Mutating a minibinder against nucleoside 2-deoxyribosyltransferase

The target is a bacterial nucleoside 2-deoxyribosyltransferase.

Target sequence: MAIVLKPPSALPTSKTLPTIFLAGSIEMGSAIDWQAEIAQELAADDVLLLNPRRDAWDSSWAQTIDNPLFRGQVEWELDGLALADLIIIYFAPQTQSPISLLELGLFAGSGKLLVCCPAGFWRKGNVDIVCARYQIPQVASLEALIAACKRLAKD

Starting binder sequence: MSYDELPLNTQAAILAVELRKLTAELRRVLAAKPGKTRRLRAQRVFLRVFEEGLKEAERMLRAGEPFTQEEVNALKLIVSLTRHILRQQ

Predicted structure:
């Protein structure tokens, strides 16, 4: 059975399950909830899903290093990306997703990124070029991302 | 001879033959490795992604479906990625 961890729940200090970080478009909650769709499709699989999408986000937070709630969120995300066996990044059409672009850059050399960037993402050209340069595999659809996640769960 | 001057389906056929060899070798190399390190787990996922790309290319070639330039470029990239992972072994 899948375990879904969201901030601010503590990340494990050691792993017993294959672990996937679900990076990508959130747009402060306005993007479709593709993370929930993946969690639903993987519900029967033995996997740990790190989902950075909070159930509730207070948009009034000062997004500064001095705000411990905001800092805690960013640190959870960075620690989760480092912990994961596979990082998927979904760049939803019609989104900008600047933090997902930052995360692509930070982990481009990690050997654990799998990207899906359909037509309609505003910087698809940049994503495609970075993925080619850093030898990051891409898949064409959310369905293909889910299949790859299932493959990891069965490892 | 420049492969870029060949018809797109001929380019795809050449790439599919190469990819079949590379993915078979990568499958054998990864199957021989013990353990479930983070790197090996990710590489096994990537092999599956590359094998699905190969299966689709082979299906298109058998059916006589025309390849677009974008599809040939995607095959070139998958070949390059498979070689890259093999070199890390």
């Amino acid at each position: 059975m899948a375990i879904v961890l969201k901030p601010p729940s503590a990340l494990p200090t050691s792993k017993t399950l294959p672990t996937i970080f679900l990076a990508g478009s959130i747009e402060m909650g306005s993007a479709i909830d593709w993370q929930a769709e993946i969690a639903q499709e993987l519900a029967a699989d033995d996997v740990l899903l790190l989902n950075p999408r909070r159930d509730a986000w207070d948009s009034s937070w000062a997004q500064t290093i001095d705000n411990p709630l905001f800092r805690g969120q960013v640190e959870w995300e960075l620690d989760g990306l480092a912990l994961a066996d596979l990082i998927i990044i979904y760049f939803a059409p019609q989104t900008q997703s600047p933090i997902s672009l930052l995360e692509l850059g930070l982990f481009a050399g990690s050997g654990k990124l799998l990207v899906c960037c359909p037509a309609g993402f505003w910087r698809k050209g940049n994503v495609d070029i970075v993925c080619a340069r850093y030898q990051i595999p891409q898949v064409a659809s959310l369905e293909a991302l889910i299949a790859a996640c299932k493959r990891l769960a069965k490892d | 001879m420049s492969y870029d001057e060949l018809p797109l389906n001929t380019q795809a056929a050449i790439l599919a033959v190469e990819l079949r060899k590379l993915t078979a070798e990568l499958r054998r190399v990864l199957a021989a490795k013990p353990g479930k390190t983070r790197r090996l787990r990710a590489q096994r996922v990537f092999l599956r992604v590359f094998e699905e790309g190969l299966k689709e290319a082979e299906r298109m070639l058998r059916a006589g479906e025309p390849f677009t330039q974008e599809e040939v470029n995607a095959l070139k990239l998958i070949v390059s990625l498979t070689r890259h992972i093999l070199r890390q072994q």

All the structures and effects on binding described here are computed predictions, not laboratory measurements.

Round 1. What happens when R44Y replaces an arginine in the binder's second helix with tyrosine?

Prediction: R44Y is expected to reduce affinity greatly. In the starting design, the binder's R44 forms a salt bridge with the target's D155. With tyrosine there, the binder cannot be placed reliably on the target. Losing the charge pair is a plausible cause, and the starting design is kept.

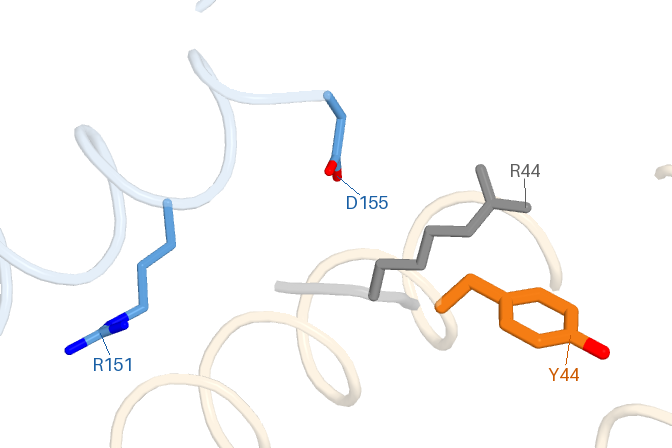
R44Y beside the target's R151 and D155, with the old side chain in gray, the new one in orange and target residues in blue. Throughout, dashed lines are the polar contacts of just the one model drawn; the text follows the consensus of the predictions, so the two can differ.

Round 2. How does the binder respond to F50W, which enlarges an aromatic side chain farther along the same helix?

Prediction: This variant is a far poorer predicted binder and is set aside. The binder's F50 rests against the target's P137, a favorable pairing of an aromatic ring with proline. Tryptophan yields no trustworthy bound arrangement, perhaps because its larger ring system does not fit the available space.

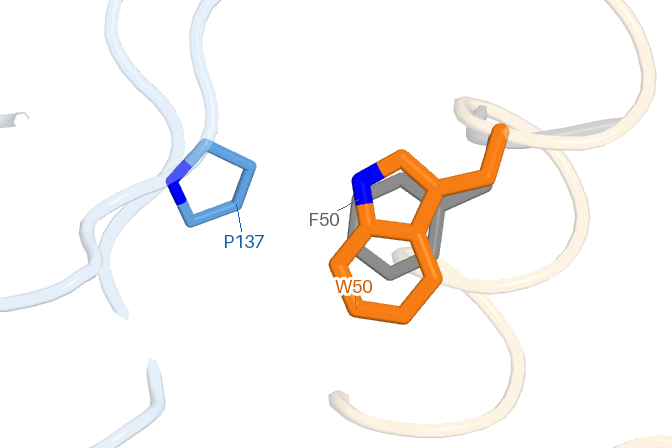
F50W near the target's P137, with the variant laid onto the earlier design's pose.

Round 3. What if R44E reverses the charge at binder position 44?

Prediction: The mutation is predicted to be strongly deleterious, so arginine stays. The modelled complex is too uncertain to show new contacts. Glutamate cannot reproduce the salt bridge to the target's D155, however, and two nearby carboxylates would probably repel each other.

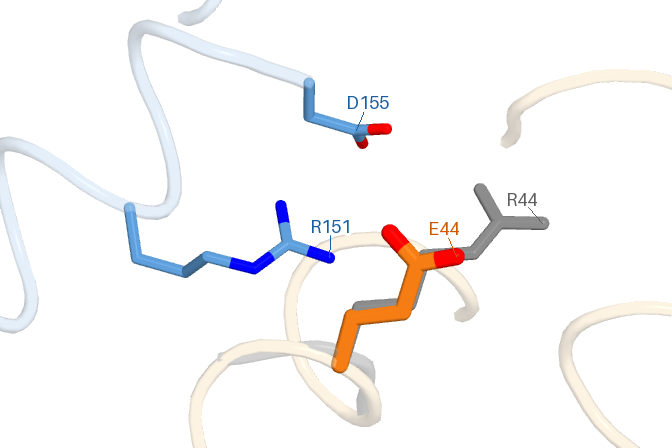
R44E with the target's R151 and D155.

Round 4. What does R38Q do, exchanging a positive side chain for a neutral amide near the start of the binder's second helix?

Prediction: R38Q is expected to enhance affinity. The arginine lies against the target's A84, D85 and K112, which puts its charge close to that of the lysine. Glutamine keeps contact with D85 and hydrogen bonds to the target's backbone at A82, L83 and A84. Both the new bonds and relief from repulsion may contribute. R38Q is carried forward in the best design so far.

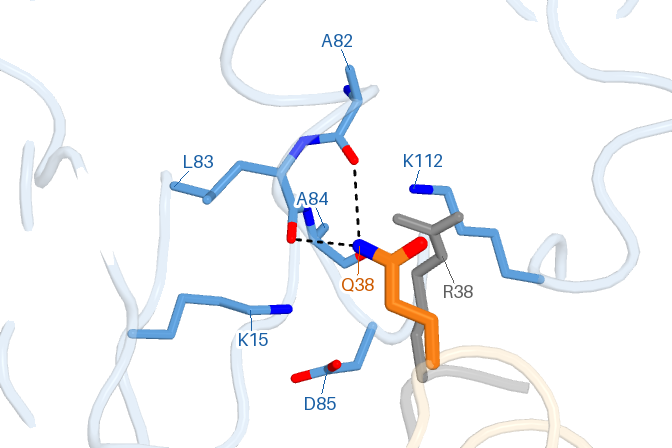
R38Q among the target's K15, A82, L83, A84, D85 and K112.

Round 5. With Q38 now in the binder, how does R44Y fare?

Prediction: Against the best design so far, predicted affinity falls steeply. The tyrosine makes no consistent contact with the target, and the salt bridge from this position to the target's D155 is gone. The binder's R41 also loses touch with the target's P18 and L152, while the binder's R48 sits near the like charge of the target's R151. This suggests that R44 helps seat its neighbors, and it is retained.

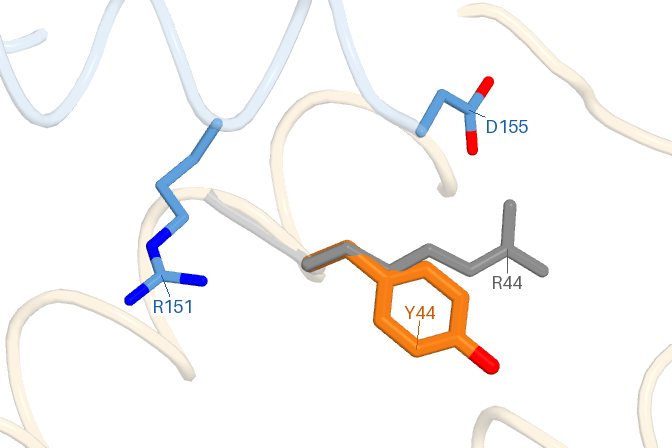
R44Y shown with the target's R151 and D155.

Round 6. What follows from V49Q, which puts a longer, polar side chain in the binder's second helix?

Prediction: V49Q makes a much poorer predicted binder and is dropped. The binder's valine nestles against the target's L114 and V139, both hydrophobic, whereas the glutamine variant has no dependable placement. A likely explanation is that burying an amide on this patch strips away its water without supplying hydrogen bond partners in return.

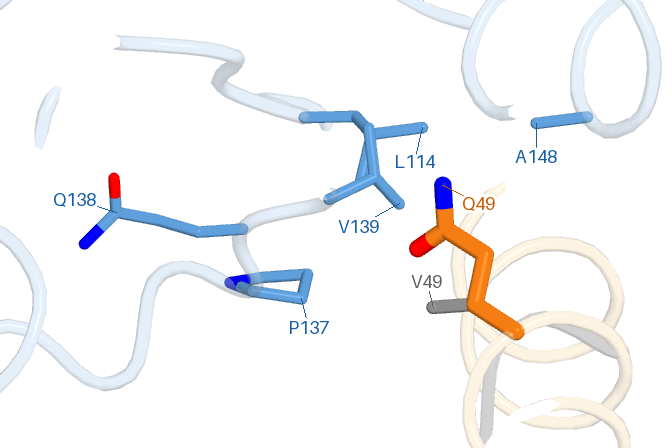
V49Q overlaid on the earlier design's pose, with the target's L114, P137, Q138, V139 and A148.

Round 7. And what of L81Q, which trades leucine for glutamine in the binder's third helix?

Prediction: L81Q is predicted to be beneficial. Leucine touches the target's Q135 and P137; glutamine preserves those contacts and adds a hydrogen bond to the backbone of the target's I136. The binder's S80 also gains a hydrogen bond to the target's Q135, although the binder's R41 loses its salt bridge to the target's D155. An amide seems to suit this spot because the target loop offers it a backbone partner. The best design so far now carries R38Q+L81Q.

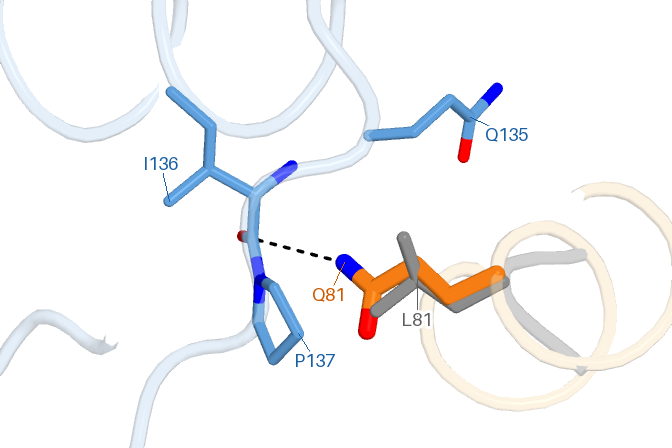
L81Q alongside the target's Q135, I136 and P137.

Round 8. Next door in the binder, what is the effect of S80N, a hydroxyl swapped for an amide?

Prediction: The change is predicted to be roughly neutral. Serine's hydrogen bond to the target's Q135 gives way to a glancing contact. At the target's D155, the binder's R41 regains its salt bridge while the binder's K36 loses a hydrogen bond to the backbone. These shifts may offset one another, or the serine's bond may be worth little. S80 stays.

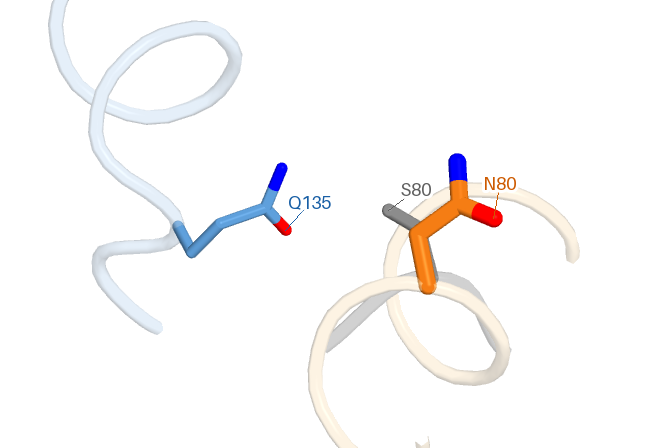
S80N next to the target's Q135.

Round 9. How does Q81W, which brings a large aromatic ring to the binder's third helix, compare with the best design so far?

Prediction: It is expected to reduce affinity sharply. Tryptophan still lies against the target's Q135 and P137 but lacks the hydrogen bond to I136. Despite some new contacts elsewhere, the binder's R44 loses its salt bridge, and its F46 parts from the target's G111 and L113. The bulky ring may be shifting the whole binder. Q81 is kept.

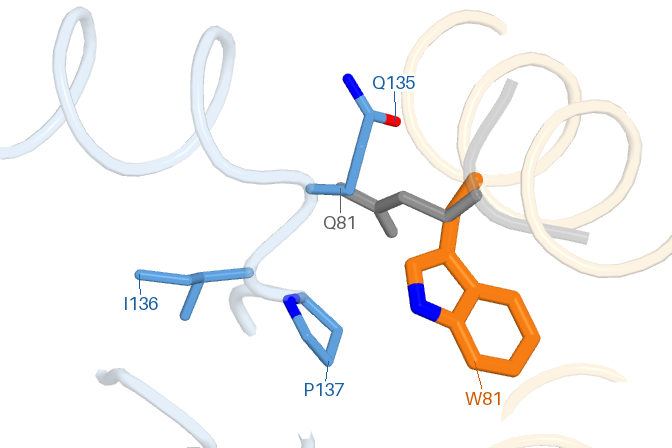
Q81W with the target's Q135, I136 and P137.

Round 10. Suppose R44P places proline in the binder's second helix: what then?

Prediction: A large fall in predicted affinity follows, and the mutation is discarded. Proline only grazes the target's R151 and D155 and cannot form arginine's salt bridge. The binder's K36, Q38 and R41 lose contacts too. Because proline lacks the backbone NH that a helix relies on, local distortion may compound the missing charge.

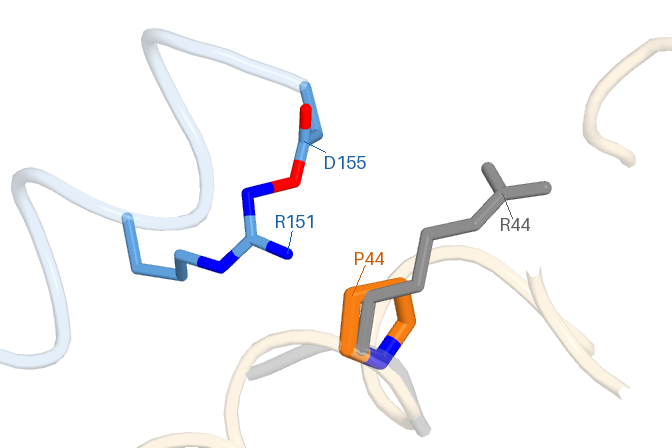
R44P near the target's R151 and D155.

Round 11. What does F50V do, replacing a ring on the binder with a small, branched side chain?

Prediction: F50V is predicted to be highly deleterious. No convincing complex emerges, and valine may simply be too short to reach the target's P137 as phenylalanine does. Taken with the tryptophan result, this suggests that size and shape matter here as well as hydrophobicity. The binder keeps F50.

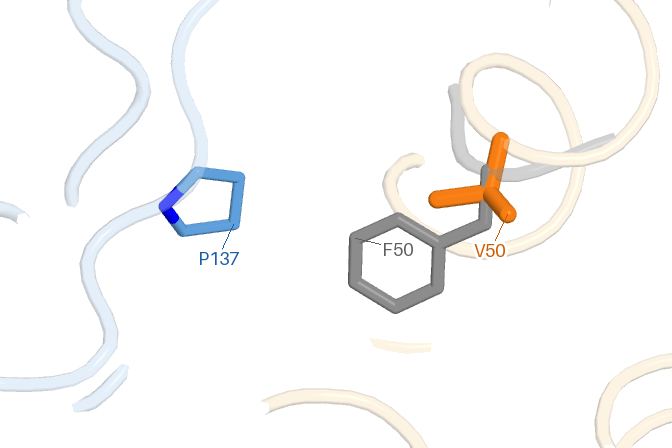
F50V and the target's P137, with the variant superimposed on the earlier design's pose.

Round 12. Where does Q38K, an amide exchanged for an amine, leave the binder?

Prediction: The result is a far poorer predicted binder. Lysine still touches the target's D85 and hydrogen bonds to its backbone, at A82 and L83 where glutamine in the best design so far uses L83 and A84. It also brings positive charge near the target's K15 and K112. Since both arginine and lysine trail glutamine here, repulsion is the likeliest explanation. Q38 remains.

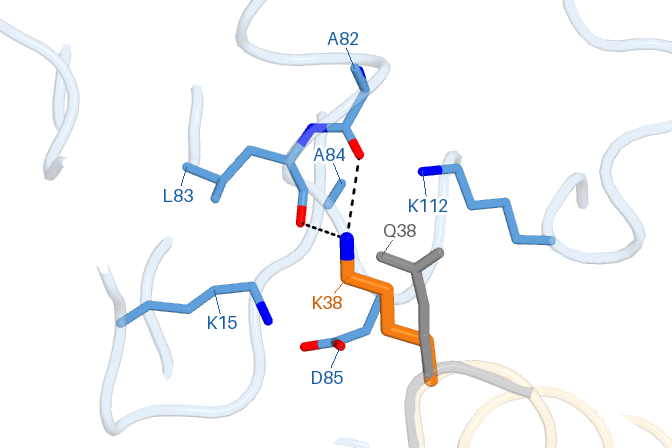
Q38K among the target's K15, A82, L83, A84, D85 and K112.

Round 13. What about Q81E, which keeps the shape of the binder's side chain and makes it negative?

Prediction: With Q81E, predicted affinity falls a long way, so glutamine stays. The variant's position on the target is uncertain, leaving only chemistry to reason from. Glutamine can donate a hydrogen bond to a backbone carbonyl, as it probably does at the target's I136. Charged glutamate cannot, and it is also costlier to remove from water.

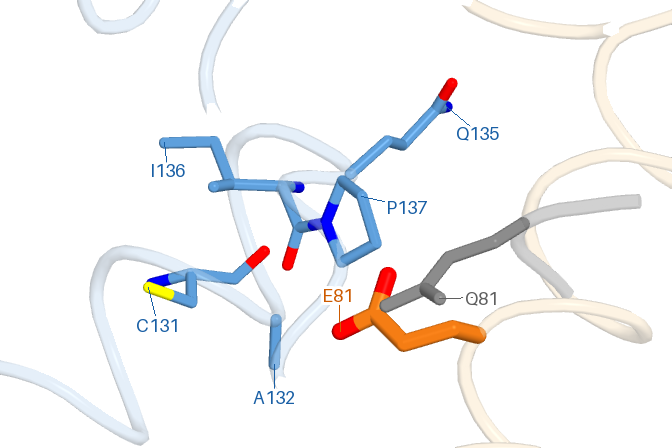
Q81E with the target's C131, A132, Q135, I136 and P137.

Round 14. What comes of R48F, which turns an arginine in the binder's second helix into phenylalanine?

Prediction: Here predicted affinity rises. The arginine leans on the target's R151, another positive residue. Phenylalanine keeps that contact and also covers A147 and A148 on the same target helix, while the binder's R41 recovers its salt bridge to the target's D155. The small alanines and the nonpolar stretch of R151 plausibly make a good bed for a ring. The best design so far becomes R38Q+R48F+L81Q.

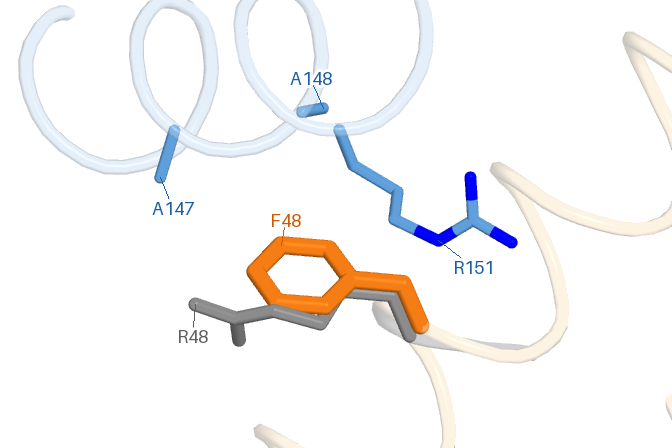
R48F beside the target's A147, A148 and R151.

Round 15. How does the binder take R41H, which introduces a shorter, mostly uncharged side chain in its second helix?

Prediction: R41H is expected to reduce affinity and is not kept. Arginine contacts the target's P18 and L152 and forms salt bridges with its D85 and D155. Histidine still touches D85 and L152 and hydrogen bonds to D155, but gives up P18 and the charge pairing. The binder's R44 loses its salt bridge as well. These aspartates appear to favor long, positive partners.

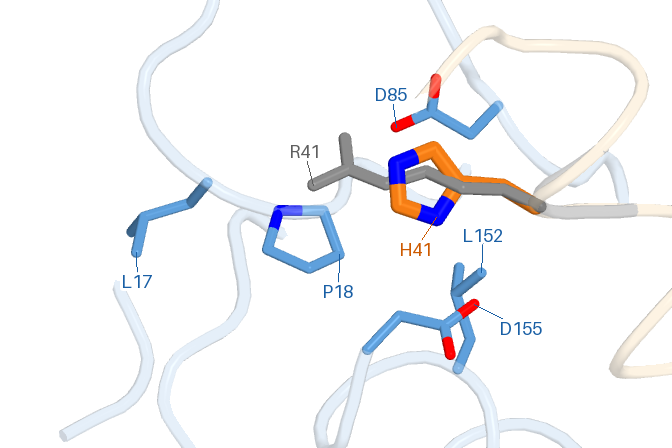
R41H with the target's L17, P18, D85, L152 and D155.

Round 16. What changes when F46Y adds a hydroxyl to a ring in the binder's second helix?

Prediction: Affinity is expected to stay about the same. Tyrosine keeps phenylalanine's contacts with the target's G111, K112, L113 and P137 and adds hydrogen bonds to the backbone from G111 to L113. Meanwhile, the binder's R41 loses its salt bridge to the target's D155. The new bonds may only repay that loss and the cost of burying a hydroxyl. F46 is retained.

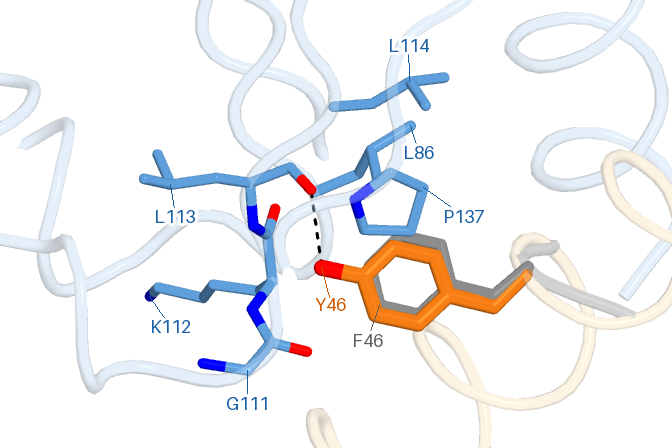
F46Y amid the target's L86, G111, K112, L113, L114 and P137.

Round 17. What is the effect of L77N, a polar residue in place of a hydrophobic one in the binder's third helix?

Prediction: L77N is predicted to be essentially neutral and is not carried forward. Leucine sits against the target's A132, which asparagine only brushes, and a backbone hydrogen bond appears between the binder's Q81 and the target's Q135. The leucine contact may be minor, or the new bond may compensate for it.

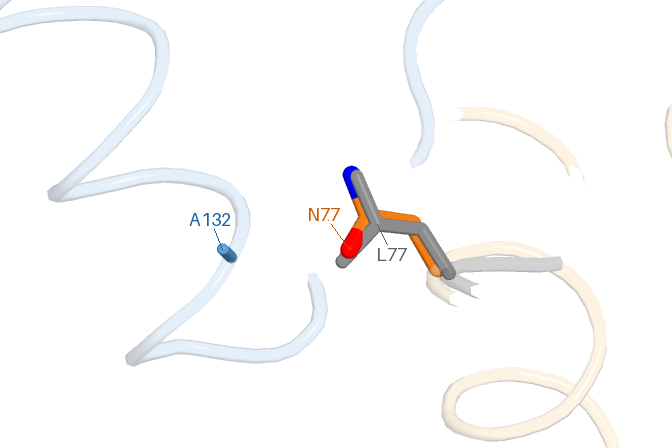
L77N near the target's A132.

The best design overall carries R38Q+R48F+L81Q. It is a far better predicted binder than the starting design, and its interface is modelled with confidence.

Final binder sequence: MSYDELPLNTQAAILAVELRKLTAELRRVLAAKPGKTQRLRAQRVFLFVFEEGLKEAERMLRAGEPFTQEEVNALKLIVSQTRHILRQQ

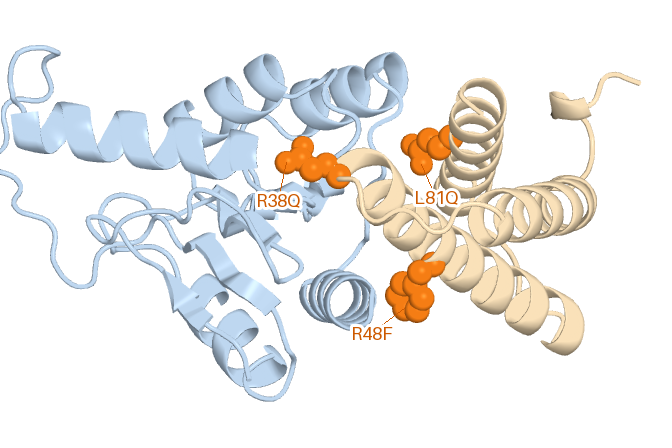
The whole final complex, with the target in pale blue, the binder in pale orange and the side chains of R38Q+R48F+L81Q as orange spheres.

What, then, does this target want from a binder? The predictions favor a hydrophobic center on the binder's second helix, with V49 against the target's L114 and V139, F46 and F50 meeting the target's P137, and F48 over the target's A147, A148 and R151. Tyrosine serves about equally well at binder position 46. The binder's V45 extends this surface to the target's L86, A148 and L152, though no round tests it.

Around that center, they favor arginines at binder positions 41 and 44 for the acidic patch formed by the target's D85 and D155. Neutral glutamines are preferred at binder positions 38 and 81, where they hydrogen bond to the target's backbone. Binder positions 77 and 80 seem more forgiving, as each tolerates asparagine.

On the binder, the predictions argue against positive charge at position 38, giving up arginine at 41 or 44, a polar residue such as glutamine at 49, a larger or much smaller side chain at 50, and a bulky ring or negative charge at 81.